Antibody variants against a MutT/nudix family protein

The antibody Fv described here covered a surface of strands, helices and chain ends on a MutT/nudix family protein from the Terrabacteria group, where hydrophobic side chains lay among charged ones. All structures and changes in binding came from computation, not from measurement.

Target sequence: MIKCVCLVEEKDNKLLLVQVRHRNKYYFPGGKIDESESYVVALQRELKEELQLDLTTHELEFIGTVVGEAYPQHDTLTELNGYRTTRFIDWSQIHTDNEITDIQWFDIEDTTYIAPAVITWIDNFLKEE

Starting antibody: VH: QVQLVQSGAEVKKPGASVKVSCKAFGYSFTTHSIHWVRQAPGQGLEWVGWINPYYGKAKYAQKFQGRVTMTRDTSISTAYMELSRLRSDDTAVYYCARFFNPFQEGSEDVWGQGTMVTVSS VL: DIQMTQSPSSVSASVGDRVTIACRASQDIVDLLNWYQQRPGKAPQLLIYAADNLASGVPSRFSGSGSGTDFTLTINSLQPEDFATYYCQQVFSMRYTFGGGTKLEIK

Backbone model:
Amino acid sequence: MIKCVCLVEEKDNKLLLVQVRHRNKYYFPGGKIDESESYVVALQRELKEELQLDLTTHELEFIGTVVGEAYPQHDTLTELNGYRTTRFIDWSQIHTDNEITDIQWFDIEDTTYIAPAVITWIDNFLKEE
Amino acid sequence: QVQLVQSGAEVKKPGASVKVSCKAFGYSFTTHSIHWVRQAPGQGLEWVGWINPYYGKAKYAQKFQGRVTMTRDTSISTAYMELSRLRSDDTAVYYCARFFNPFQEGSEDVWGQGTMVTVSS
Amino acid sequence: DIQMTQSPSSVSASVGDRVTIACRASQDIVDLLNWYQQRPGKAPQLLIYAADNLASGVPSRFSGSGSGTDFTLTINSLQPEDFATYYCQQVFSMRYTFGGGTKLEIK
């Protein structure tokens, strides 16, 4: 099972997701946890590397965890540990590196380009039962 | 310090409802789910359900579906569990708990003091 | 809901003994299993999380092992304060479940 930390930004029934290496599905900004670091520090590092965001660990608040299907891997589970930020970010002005090829807002009702573990997050936390 | 404080003991008749409160102290209330666990006299632990206080979303054990509702009021850092159509076998101590979360620095497992709910004629 | 079966339901032991408690899940839960200790009249306390990680302040005589469906709690060199009831708990599903408990009694 792949253990990950991610940033969950939600606005107006949409999620902020990133595309890595032109893959056809988008997922939360974040990444795998290095063995020597705490999970919030791992997210802080990933956000700085991917999006050039310098957030403090106090600006990252844990929301929840889901276990879902990993992407792009098959037959592998991922544990997504989601955080929100207390800092206002103007996402229209974020510059990415070569690894992150796109950033978009996705409607939670249209999951065509949304990675499976993000769909699990939507189903567990954002949709009505 | 992190603390969960529950409302006092309740005595109810069969068919009534009970609502137990759980007030959180010493941490940002929305950062941890609140779980409800009950224990009948001389019996084991039984998970009733949880609420994510950030989203207000609850999940319940299948046994309690349709009889339990979990809510919260973030303005007073308080979670609630309401159990309806009470039966004598609902007699138990009801705990609220914030379970240890390895993904949150400084997280610890914290239980309320328990609320005895007695259902008798 | 995922069923958690503990064995034995009770065990008698002496101070200094080694005790092993088993827990079996009705489906693969990877390593998402916790162990709790409950002393009489007290709320439960976390001993082990993610199958084999000791919670803060838990003595090293406690250890956990297993993955998938079969898990074990081991207490080496039993101490007087260890006489309590022990519960496993799966946290793989969004609907948690506890095992039925194992009561550890002094011989």

The prefixes H: and L: mark heavy- and light-chain residues, and target residues have none. Numbering is sequential along each chain. Each variant was built from, and compared with, the incumbent, the best design up to that point.

1. The first variant put leucine in place of H:Thr31, which touched Glu61, and glycine in place of H:Tyr55, which lay against Ile63, Trp121, Phe125 and Leu126 and hydrogen-bonded to Trp121. The pair was predicted to weaken binding greatly. No reliable pose emerged, but removing a ring from that hydrophobic patch was a plausible cause.

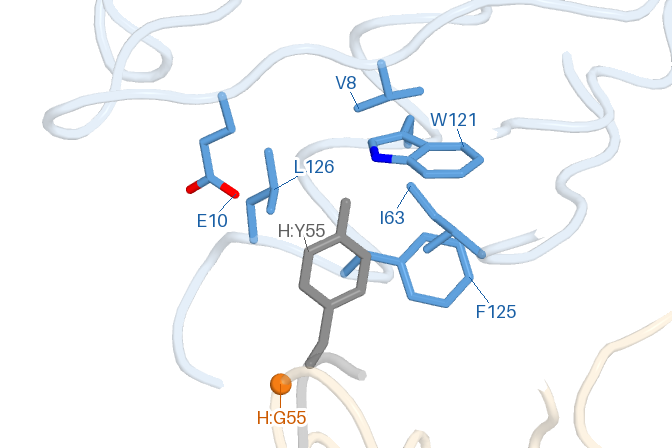
Glycine in place of H:Tyr55, overlaid on the incumbent's pose near Trp121 and Phe125, with the old side chain gray, the new residue orange and the target blue. Only one of the repeated predictions is pictured each time, with dashes for its possible hydrogen bonds; the description keeps to bonds found in a majority of the models.

2. Tyrosine went in place of both H:Thr31 and H:Lys57, and phenylalanine in place of both H:Asn101 and L:Val30. The old residues touched Glu61, Glu129, Phe62 and Met1, respectively, and the lysine also hydrogen-bonded to the Lys127 backbone. These swaps were expected to reduce affinity. The antibody could not be placed with confidence, so contacts offered no explanation.

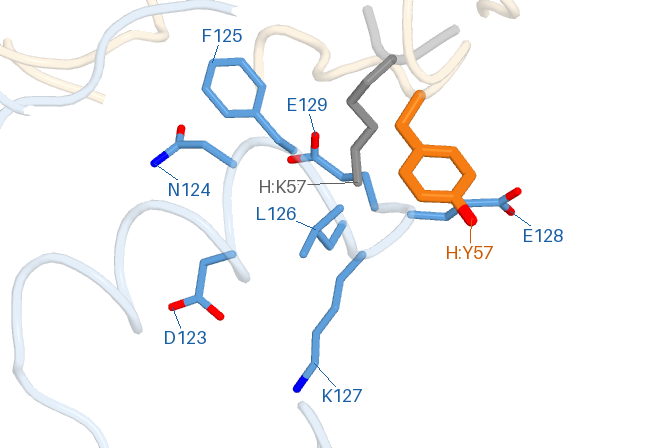
Tyrosine in place of H:Lys57, beside target residues Asp123 to Glu129.

3. Next came tyrosine in place of H:Lys59, which formed a salt bridge with Glu129, and histidine in place of L:Leu32, which touched Met1. Predicted to strengthen binding greatly, this variant became the incumbent. H:Tyr59 rested against Asn124 and hydrogen-bonded to its backbone, while L:His32 kept Met1 and bonded to Glu79. H:Tyr55 also gained a hydrogen bond to Glu10, and H:Lys57 lost touch with Glu129. The new bonds probably outweighed a salt bridge to the target's tail, though neither swap was tested alone.

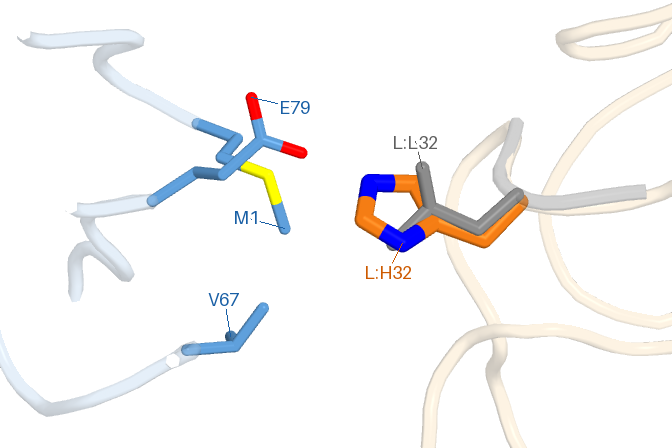
Histidine in place of L:Leu32, with Met1, Val67 and Glu79.

4. Alanine was tried in place of H:Phe103, which contacted Tyr39, Phe62, Glu79 and Asn81 and bonded through its backbone to Tyr83. The swap was expected to enhance affinity and was kept. Alanine retained all those partners except Glu79, while H:Pro102 now met Tyr39 and L:Phe92 met Met1. The smaller side chain may have let the surrounding loops settle closer.

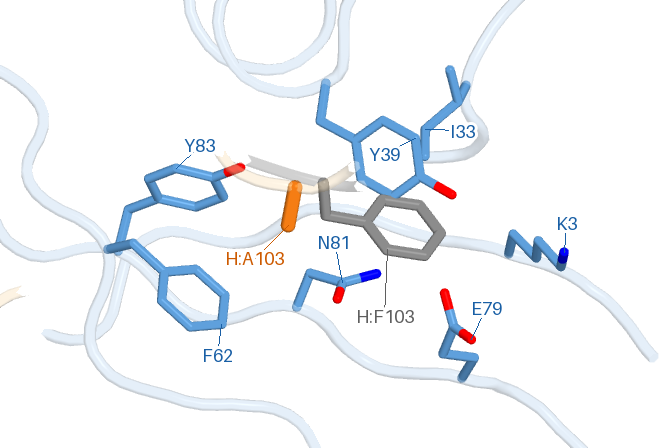
Alanine in place of H:Phe103, among Tyr39, Phe62, Asn81 and Tyr83.

5. This variant had glutamate in place of H:Ser33, which made no lasting contact with the target. Predicted affinity was essentially unchanged, and the incumbent stayed. Glutamate found no steady partner either, which probably explained why its charge mattered so little.

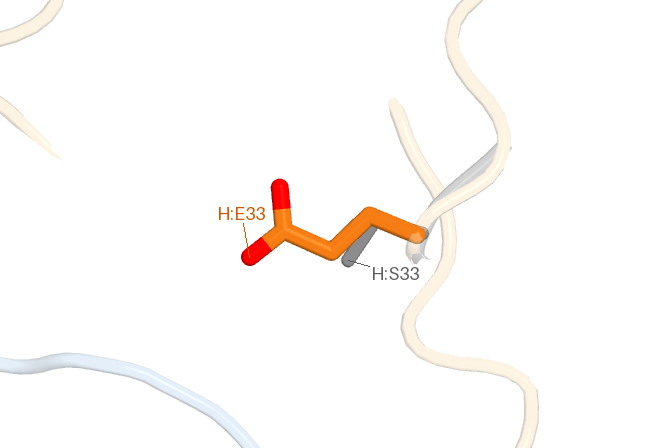
Glutamate in place of H:Ser33, with no target residue near enough to draw.

6. Alanine went in place of H:Tyr55, valine in place of H:Tyr59, and isoleucine in place of both H:Asn101 and L:Val30. H:Tyr55 had occupied the Trp121 patch, H:Tyr59 had bonded to Asn124, H:Asn101 had grazed Phe62, and L:Val30 had touched Met1. The combination was predicted to destabilize the complex severely. Its pose was uncertain, but losing the tyrosines' packing and hydrogen bonds was a likely cost.

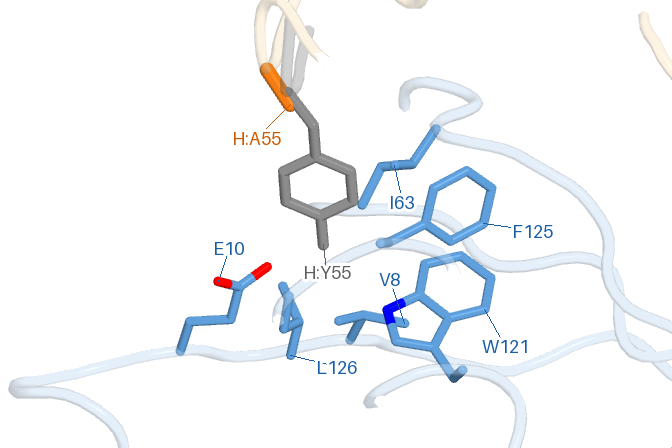
Alanine in place of H:Tyr55, overlaid on the incumbent's pose near Glu10, Ile63 and Trp121.

7. The swaps were leucine in place of H:Tyr54, arginine in place of H:Lys57, tyrosine in place of H:Asn101 and serine in place of L:Asp31. In that order, the originals lay against Ile63 and Arg84, bonded to the Lys127 backbone, brushed Phe62 and formed a salt bridge with Lys3. Affinity was expected to be sharply reduced. H:Arg57 bonded widely to the backbone between Asp123 and Glu128, and H:Tyr101 met Phe62, but H:Leu54 kept only Arg84. The salt bridge vanished, as did hydrogen bonds from H:Asn52 to Ile63 and H:Tyr55 to Glu10. Extra contacts near the tail apparently could not repay these losses.

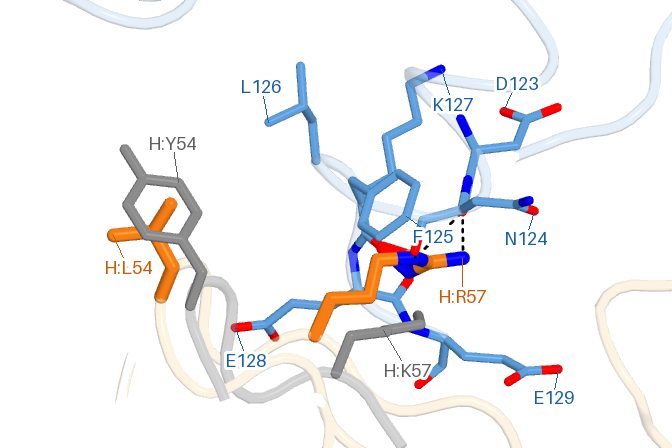
Arginine in place of H:Lys57 and leucine in place of H:Tyr54, with Asp123 to Glu129.

8. Proline was put in place of both H:Ala103, which touched Tyr39, Phe62 and Asn81 and bonded to Tyr83, and H:Gln104, which touched Phe62. Much weaker binding was predicted, with no dependable pose. Proline restricts the backbone and lacks an amide hydrogen, so the swaps may have distorted CDR-H3 or broken its bond to Tyr83.

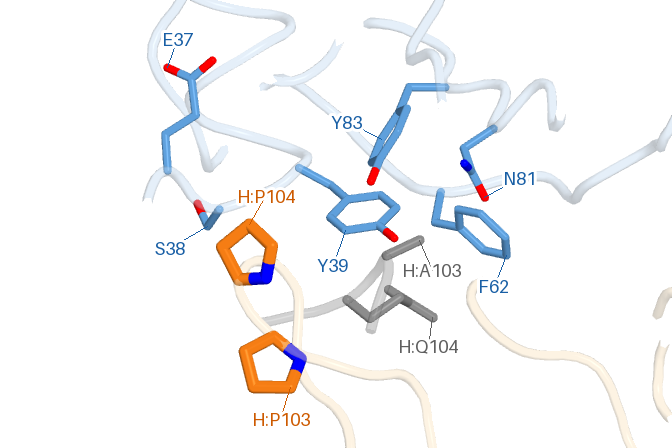
Prolines in place of H:Ala103 and H:Gln104, overlaid on the incumbent's pose near Tyr39, Phe62 and Tyr83.

9. A single swap put glycine in place of H:Tyr54, which leaned on Ile63 and Arg84. It was predicted to destabilize the complex greatly. The new contacts could not be established, but glycine presumably gave up the ring's packing and may also have loosened CDR-H2.

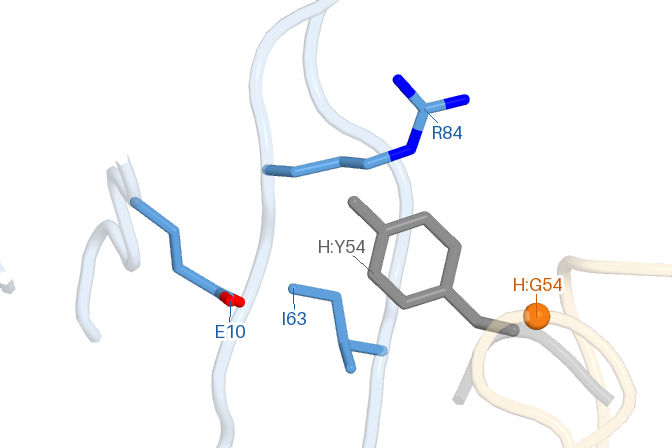
Glycine in place of H:Tyr54, overlaid on the incumbent's pose near Glu10, Ile63 and Arg84.

10. This variant carried valine in place of H:Gln104, tyrosine in place of L:His32, and leucine in place of both L:Phe92 and L:Met94. The glutamine had touched Phe62; the histidine, Met1 and Glu79; the phenylalanine, Met1, Val67 and Leu77; and the methionine, Asn124 and Phe125. Together the swaps were predicted to stabilize the complex, and all were carried forward. H:Val104 kept Phe62, and L:Tyr32 kept Met1 while both packing against and hydrogen-bonding to Glu79. L:Leu92 retained only Val67, L:Leu94 skimmed Asn124, and L:Asp31 lost its salt bridge. A better fit at Glu79 or Phe62 may have compensated, though no single swap could be credited.

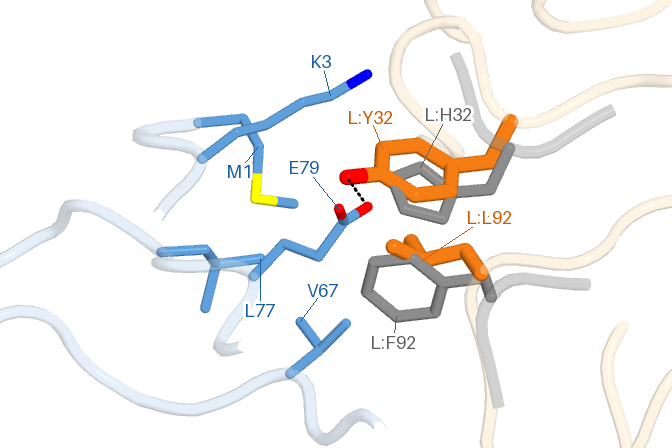
Tyrosine in place of L:His32 and leucine in place of L:Phe92, with Met1, Val67, Leu77 and Glu79.

11. Aspartate was tried in place of H:Tyr55, which bonded to Glu10 and Trp121 amid Ile63, Phe125 and Leu126. The swap was expected to reduce affinity drastically. No trustworthy pose was found, but a short, charged side chain seemed ill suited to this hydrophobic patch and could have repelled Glu10.

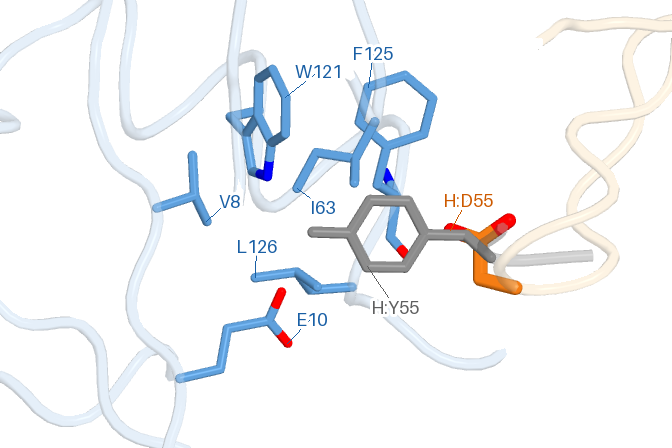
Aspartate in place of H:Tyr55, overlaid on the incumbent's pose near Glu10, Trp121 and Phe125.

12. Phenylalanine went in place of L:Tyr32, which touched Met1 and hydrogen-bonded to Glu79. This was predicted to weaken binding. The ring still met Met1 and now reached Val67, but it lost Glu79. Because the two residues differ only by a hydroxyl, the result suggested that this group's bond to Glu79 was useful.

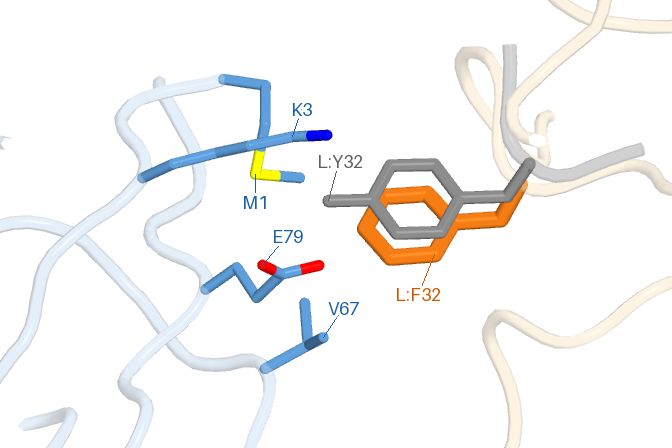
Phenylalanine in place of L:Tyr32, with Met1, Lys3, Val67 and Glu79.

13. The swaps were isoleucine in place of H:Tyr54, valine in place of H:Lys57, asparagine in place of H:Tyr59 and methionine in place of H:Pro102. The originals contacted, respectively, Ile63 and Arg84; Phe125 and Lys127; Asn124; and Tyr39. The complex was predicted to be far less stable. Most of those contacts survived, and H:Asn59 reached Glu129, but H:Val57 made no bond to Lys127, and the unchanged H:Tyr55 lost its bonds to Glu10 and Trp121. Altering its neighbors may have shifted that tyrosine.

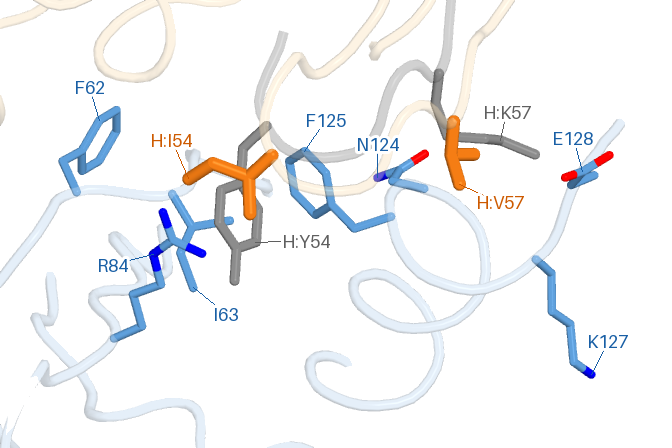
Valine in place of H:Lys57 and isoleucine in place of H:Tyr54, with Ile63, Arg84, Phe125 and Lys127.

14. Phenylalanine went in place of H:Asn52, which bonded to the Ile63 backbone and touched Phe125, and aspartate in place of H:Glu105, which bonded to Ser38 and touched Val40. The pair was expected to reduce affinity. H:Phe52 kept Phe125 without the backbone bond, H:Asp105 scarcely reached its partners, and H:Trp50 lost contact with Phe125. The missing hydrogen bonds, or crowding by the new ring, could have been responsible.

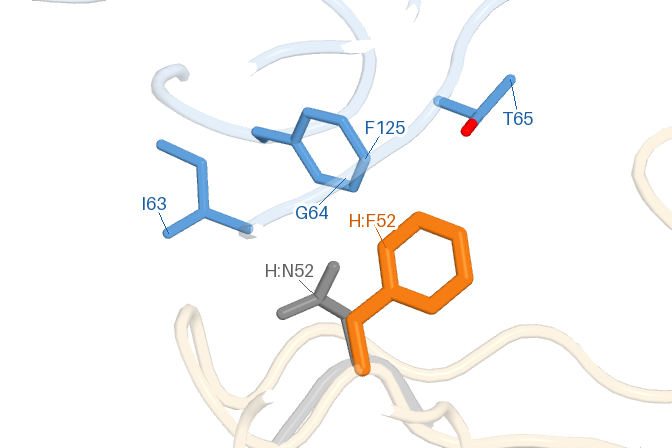
Phenylalanine in place of H:Asn52, with Ile63, Gly64, Thr65 and Phe125.

Variant 10 was the best overall and was predicted to bind far more strongly than the starting antibody. It differed from the start by H:Tyr59, H:Ala103, H:Val104, L:Tyr32, L:Leu92 and L:Leu94.

Final antibody: VH: QVQLVQSGAEVKKPGASVKVSCKAFGYSFTTHSIHWVRQAPGQGLEWVGWINPYYGKAYYAQKFQGRVTMTRDTSISTAYMELSRLRSDDTAVYYCARFFNPAVEGSEDVWGQGTMVTVSS VL: DIQMTQSPSSVSASVGDRVTIACRASQDIVDYLNWYQQRPGKAPQLLIYAADNLASGVPSRFSGSGSGTDFTLTINSLQPEDFATYYCQQVLSLRYTFGGGTKLEIK

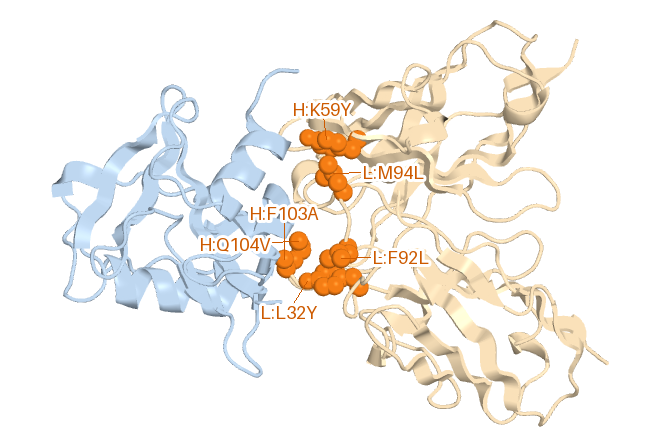
The final complex, with the target pale blue, the antibody pale orange and side chains that differ from the start as orange spheres.

The predictions favored an aromatic CDR-H2, with H:Tyr54 against Ile63 and Arg84, and H:Tyr55 covering the hydrophobic patch while bonding to Glu10 and Trp121. Around these, they favored side chains able to hydrogen-bond to the target's backbone, namely H:Asn52, H:Lys57 and H:Tyr59, though these positions were varied only in combinations. At Tyr39 and Phe62, the preferred CDR-H3 offered compact, nonpolar residues, most clearly H:Ala103, with H:Glu105 reaching Ser38. In the light chain, L:Tyr32 supplied a ring for Met1 and a hydrogen-bond donor for Glu79. The predictions argued against small or acidic replacements for H:Tyr55, glycine in place of H:Tyr54, and paired prolines in place of H:Ala103 and its next neighbor.